Q: An arginine stands out at this site, on a helix beside an alanine-rich stretch of the target, a DNA-binding MarR family transcriptional regulator from Sphingosinicella.

The target is: MGPIRLDTFLPYRFAVLSDRLSQRLAQVYEGCGLSSPQWRVLAAVAEKPGRSAQDVVRMTPMEKATVSRAVSALIARGLLRREADDRDGRTSRLTLTGEGERLYGEIAPGVLGVEADIAARCDKAGMLAAIDAIEAGLAAQLEDAAVDTVPARG

The starting nanobody is: QWQLVESGGGLVQAGGSLRLSCTASGFTIDDYLMGWYRQTAGNEREWVAFINSDGYTDYADSVKGRFTISRDNAKNTVYLQMNSLKPEDTAVYYCAAAEKGMRDPPIYWGQGTPVTVSS

How do they meet?

A: The binder's CDR3 runs along that arginine, target Arg58, while CDR1, CDR2 and the framework cover the target helix around Asp132 and Ala136. Numbering is sequential, not an antibody scheme. All structures and binding effects here are computed from models, not measured.

Q: If binder Lys100→Val is the only difference, does binding stay the same?

A: No, predicted binding falls sharply. Lys100 only grazes target Asp132 and Glu135, though its charge may suit that acidic patch. The mutant cannot be placed reliably, so the cause is uncertain.

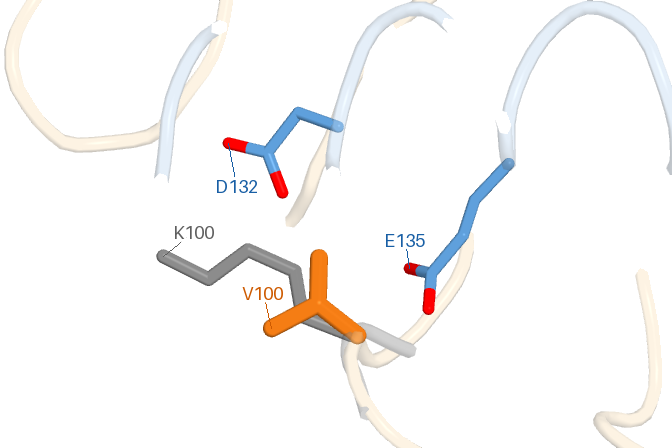
Lys100→Val beside target Asp132 and Glu135, with the old side chain gray, the new one orange and target residues blue. Throughout, dashed lines are the polar contacts of just the one model drawn; the text counts only contacts that most of the models share.

Q: Can Phe50→Arg out-bind the incumbent, the best design so far?

A: No, it is predicted to fall far short. In CDR2, Phe50 rests against target Asp132, Ala133 and Ala136. The mutant has no dependable pose; arginine probably suits those small nonpolar alanines less well than a flat ring.

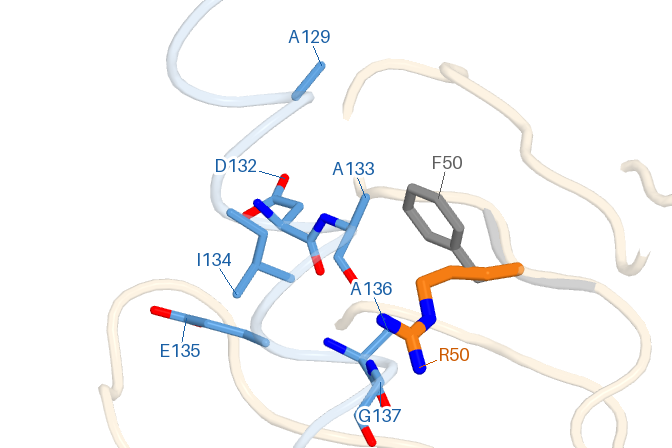
Phe50→Arg, overlaid on the earlier pose, with target Asp132, Ala133 and Ala136.

Q: Which way does affinity move with Gly101→His?

A: Steeply downward, in the prediction. The backbone of Gly101, in CDR3, hydrogen-bonds to target Glu135. Histidine may crowd or reshape the loop, but there is no trustworthy pose to confirm it.

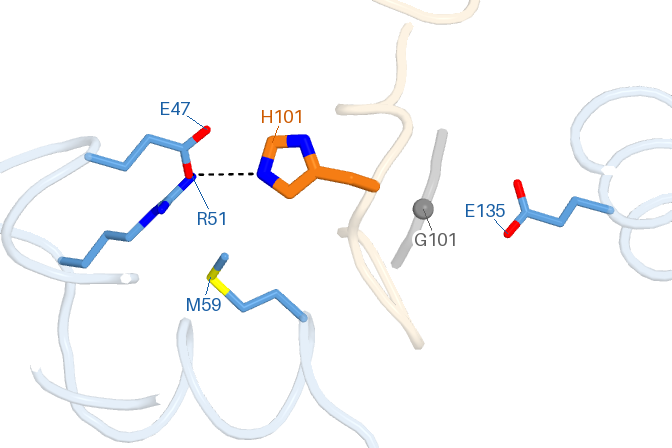
Gly101→His with target Glu47, Arg51, Met59 and Glu135.

Q: What is the impact of Asp58→Phe/Asp104→Arg/Ile107→Val in the binder?

A: Predicted binding weakens, so the starting design stays. Originally, binder Asp58 has no lasting contact, Asp104 pairs backbones with target Arg58, and Ile107 touches target Ala139. The mutant's placement is uncertain, and no single edit can be blamed.

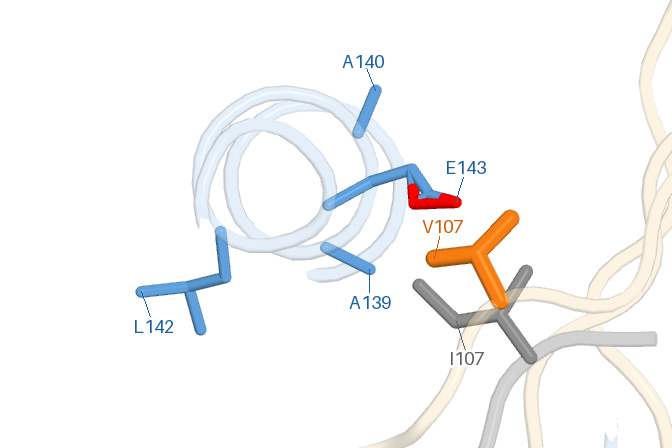
Ile107→Val with target Ala139, Ala140, Leu142 and Glu143.

Q: Is Leu33→Val/Asp104→Arg/Pro106→Arg an improvement or a regression?

A: A predicted improvement, and the new incumbent. In CDR1, Val33 keeps leucine's contact with target Asp132 but drops Glu135 and Ala136. Arg104 retains the backbone pairing and adds packing against target Arg58. Where Pro106 only brushes Arg58, Arg106 lies against it, despite their like charges, and against target Val150.

Elsewhere, binder Glu99 gains a salt bridge to Arg58 and binder Trp2 reaches Val150, while binder Trp109 leaves target Glu143. This mutant alone cannot apportion the credit.

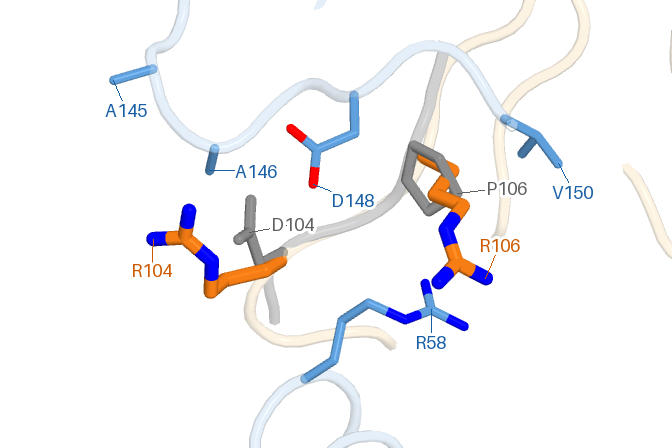
Asp104→Arg/Pro106→Arg with target Arg58, Ala145 and Val150.

Q: With Ala98→Ile as the only change, does binding remain the same?

A: No, it is expected to increase, and the edit is kept. Ala98, in CDR3, makes no steady contact, whereas isoleucine reaches target Ala136 and Ala139, plausibly filling a nonpolar gap over the helix.

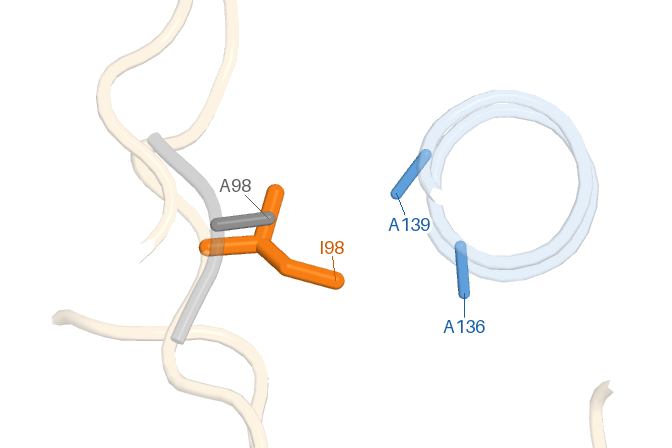
Ala98→Ile with target Ala136 and Ala139.

Q: Can Val33→Asn out-bind the incumbent?

A: No, the prediction is a tie, so Val33 stays. Asparagine still touches target Asp132 and adds a hydrogen bond to it, but binder Ile98 loses target Ala136. Gain and loss may cancel.

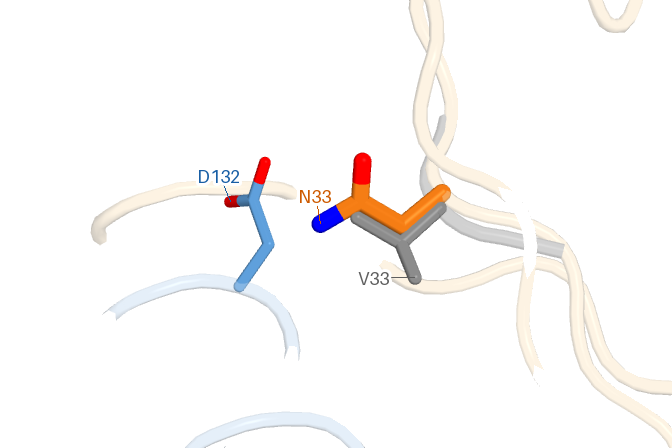
Val33→Asn with target Asp132.

Q: Where does affinity go with Ile107→Val alone?

A: Upward in the model, making this the incumbent. The pose shifts, and residue 107 trades target Ala139 for packing on Leu142 and a backbone pairing with Ala145. Binder Arg106 and Tyr108 also reach Ala145, and binder Gly101 bonds to target Glu135. The smaller side chain may let CDR3 settle more snugly.

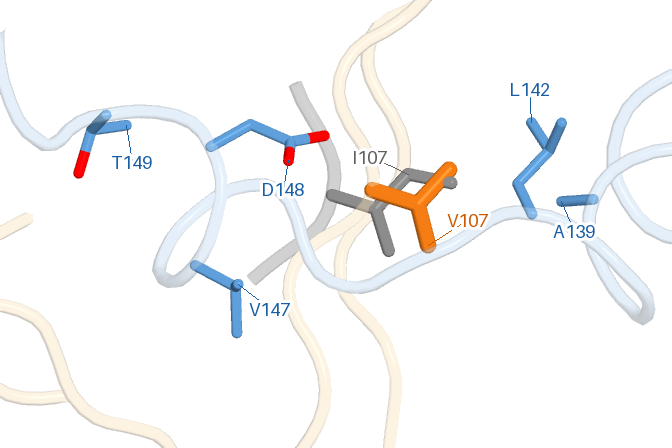
Ile107→Val with target Ala139, Leu142 and Val147.

Q: What does Tyr56→Arg do to binding strength?

A: Computed binding decreases. Tyr56, in CDR2, covers target Ala125 and Ala129; arginine instead forms a salt bridge with target Asp132. Binder Val33 and Asn52 stop packing on that aspartate, and Ile98 leaves target Ala136. The charge pair apparently cannot repay the lost packing.

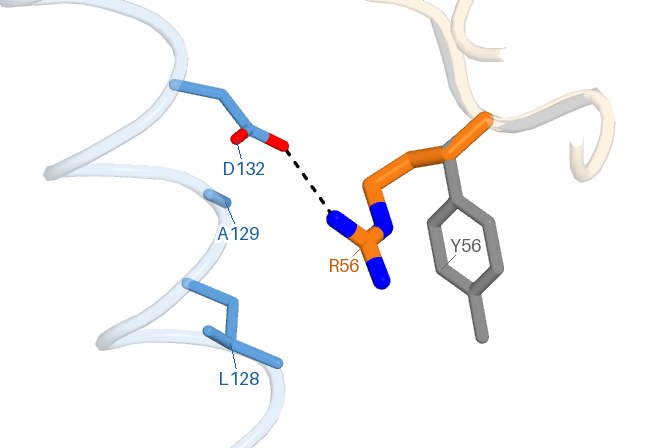
Tyr56→Arg, with the old binder overlaid on the new pose, near target Leu128, Ala129 and Asp132.

Q: Is Glu99→Met a step forward or back?

A: Back, by prediction. Glu99, in CDR3, forms a salt bridge with target Arg58, while neutral methionine finds no lasting contact. The opposite charge seems to matter here.

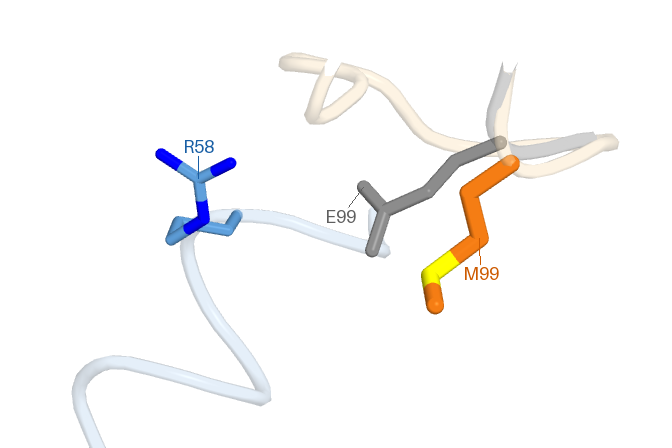
Glu99→Met with target Arg58.

Q: If Val33→Leu/Arg104→Asp/Val107→Ile are the only differences, is binding unchanged?

A: Yes, predicted binding is about the same, and the incumbent stays. Residue 33 still touches target Asp132, and residue 104 keeps its backbone bonds to target Arg58. Ile107 returns to target Ala139, giving up Leu142 and Ala145, and Ile98 loses target Ala136. Given valine's earlier advantage at 107, the contacts do not explain the tie.

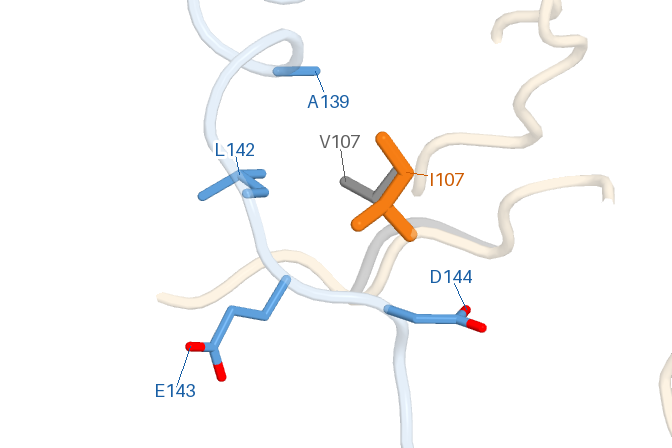
Val107→Ile with target Ala139, Leu142, Glu143 and Asp144.

Q: Can Arg103→His beat the incumbent?

A: No, they are modelled as level, and Arg103 stays. Histidine preserves the backbone pairing with target Arg58 and Met59 and the packing on Thr60 and Pro61. It loses arginine's hydrogen bond to target Met62 and salt bridge to Glu63. Binder Met102 gains contact with Arg58, while Gly101 loses its bond to target Glu135. Arginine's extra polar contacts appear dispensable in this setting.

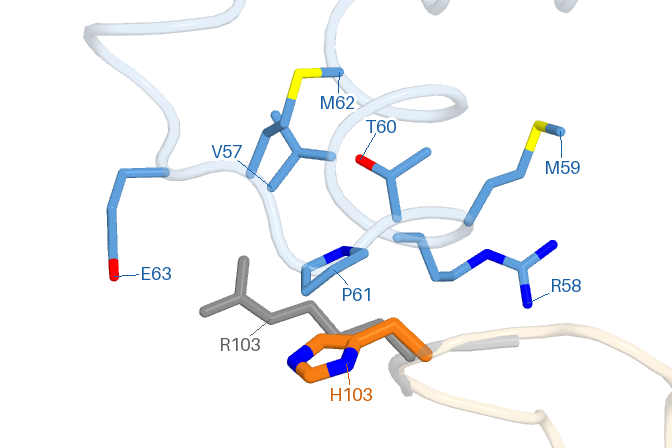
Arg103→His along target Val57 through Glu63.

Q: In which direction does Arg106→Pro move affinity?

A: Downward, as predicted for this edit alone. Proline gives up the packing on target Arg58 and Ala145. The pose shifts, costing binder Gly101 and Arg104 hydrogen bonding and separating Val107 from target Leu142. A long, flexible side chain seems worth the nearby like charge, though proline's rigidity may also contribute.

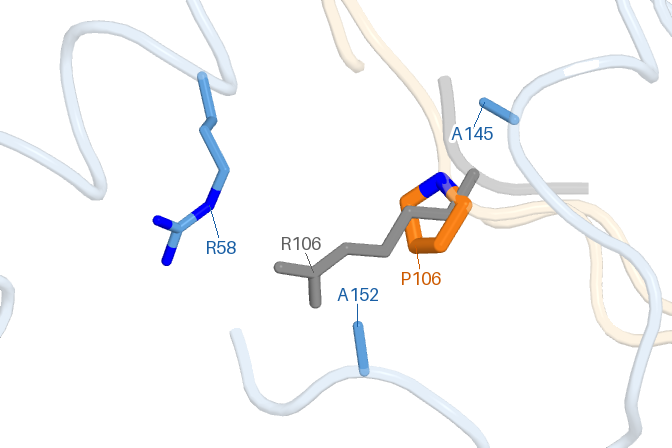
Arg106→Pro with target Arg58, Ala145 and Ala152.

Q: How does binder Asp54→Gly/Asp58→Phe/Arg104→Asn affect binding strength?

A: Predicted strength is essentially unaffected, so none is kept. In CDR2, residue 54 has no steady contact either way, while Phe58 newly covers target Ala129 and Ala133. Asn104 retains the backbone bonds to target Arg58. As the pose shifts, binder Val33, Phe50 and Asn52 gain helix contacts, but Tyr37, Phe50 and Ile98 lose others, perhaps an even trade.

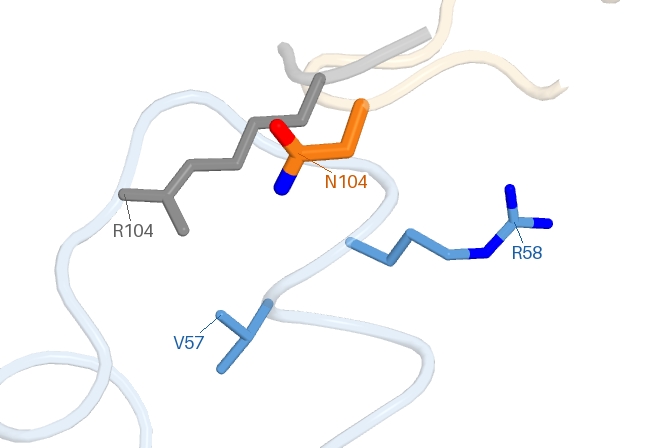
Arg104→Asn with target Val57 and Arg58.

Q: Is Asp30→Ser/Arg104→Asp/Arg106→Lys an improvement or a regression?

A: Neither; it is predicted to be on par, and the incumbent remains. Residue 30, in CDR1, makes no stable contact before or after. Asp104 keeps the backbone bonds and packs against target Arg58, while Lys106 reproduces arginine's contacts with target Arg58 and Ala145. Position 104 probably tolerates charge reversal because it works through its backbone.

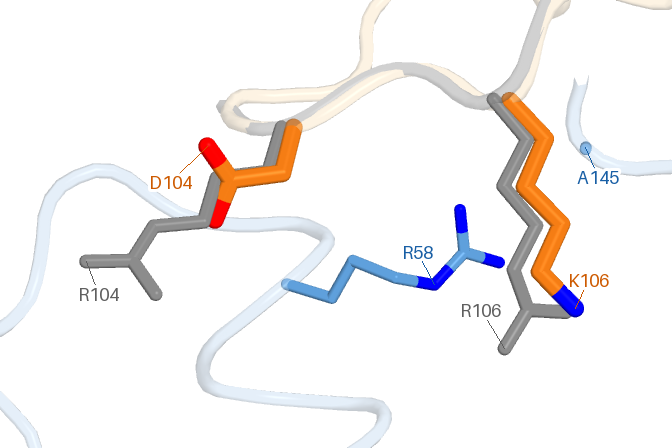
Arg104→Asp/Arg106→Lys with target Arg58 and Ala145.

Q: With only Arg103→Lys/Pro105→Val/Arg106→Lys changed, does binding hold steady?

A: No, predicted binding drops sharply. Lys103 keeps most of arginine's contacts but lacks the salt bridge to target Glu63. Val105 loses proline's faint touch on target Arg58 and Leu142, and Lys106 holds Arg58 but not Ala145. In the shifted pose, Val107 loses target Leu142 and Ala145, and Gly101 loses target Glu135. Since positions 103 and 106 tolerate changes in other mutants, Pro105 may brace the loop, but its edit is not isolated.

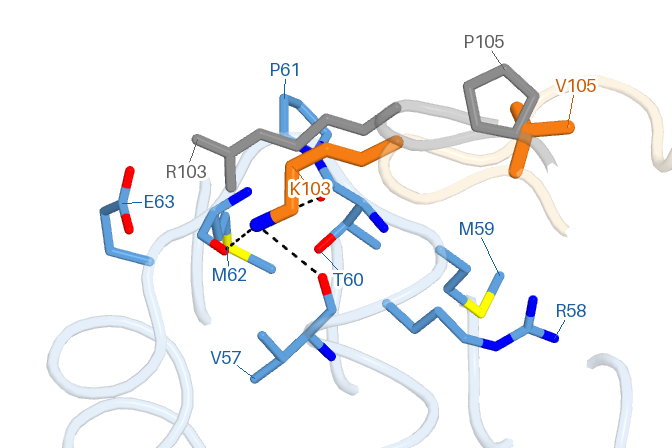
Arg103→Lys/Pro105→Val along target Val57 through Glu63.

Q: Which design comes out best?

A: The one carrying Leu33→Val/Ala98→Ile/Asp104→Arg/Pro106→Arg/Ile107→Val. It is predicted to bind far better than the start, with moderate confidence in the interface.

Its sequence is: QWQLVESGGGLVQAGGSLRLSCTASGFTIDDYVMGWYRQTAGNEREWVAFINSDGYTDYADSVKGRFTISRDNAKNTVYLQMNSLKPEDTAVYYCAAIEKGMRRPRVYWGQGTPVTVSS

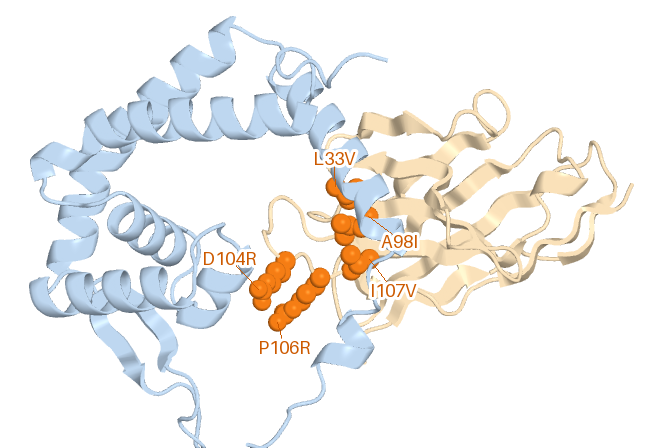
The final complex, with the target pale blue, the binder pale orange and side chains differing from the start as orange spheres.

Q: What does this target want from a binder?

A: The predictions favor nonpolar cover for its alanine-rich helix: aromatic rings at binder positions 50 and 56, isoleucine at 98 and, depending on context, valine at 107. Around target Arg58, they favor glutamate at binder 99, arginine or probably lysine at 106, and backbone pairing through 103 and 104, where side chains have some freedom.

They also favor keeping binder Lys100, Gly101 and, less certainly, Pro105. They argue against proline at 106, removing the charge at 99, and exchanging either aromatic ring for arginine, even when a salt bridge results.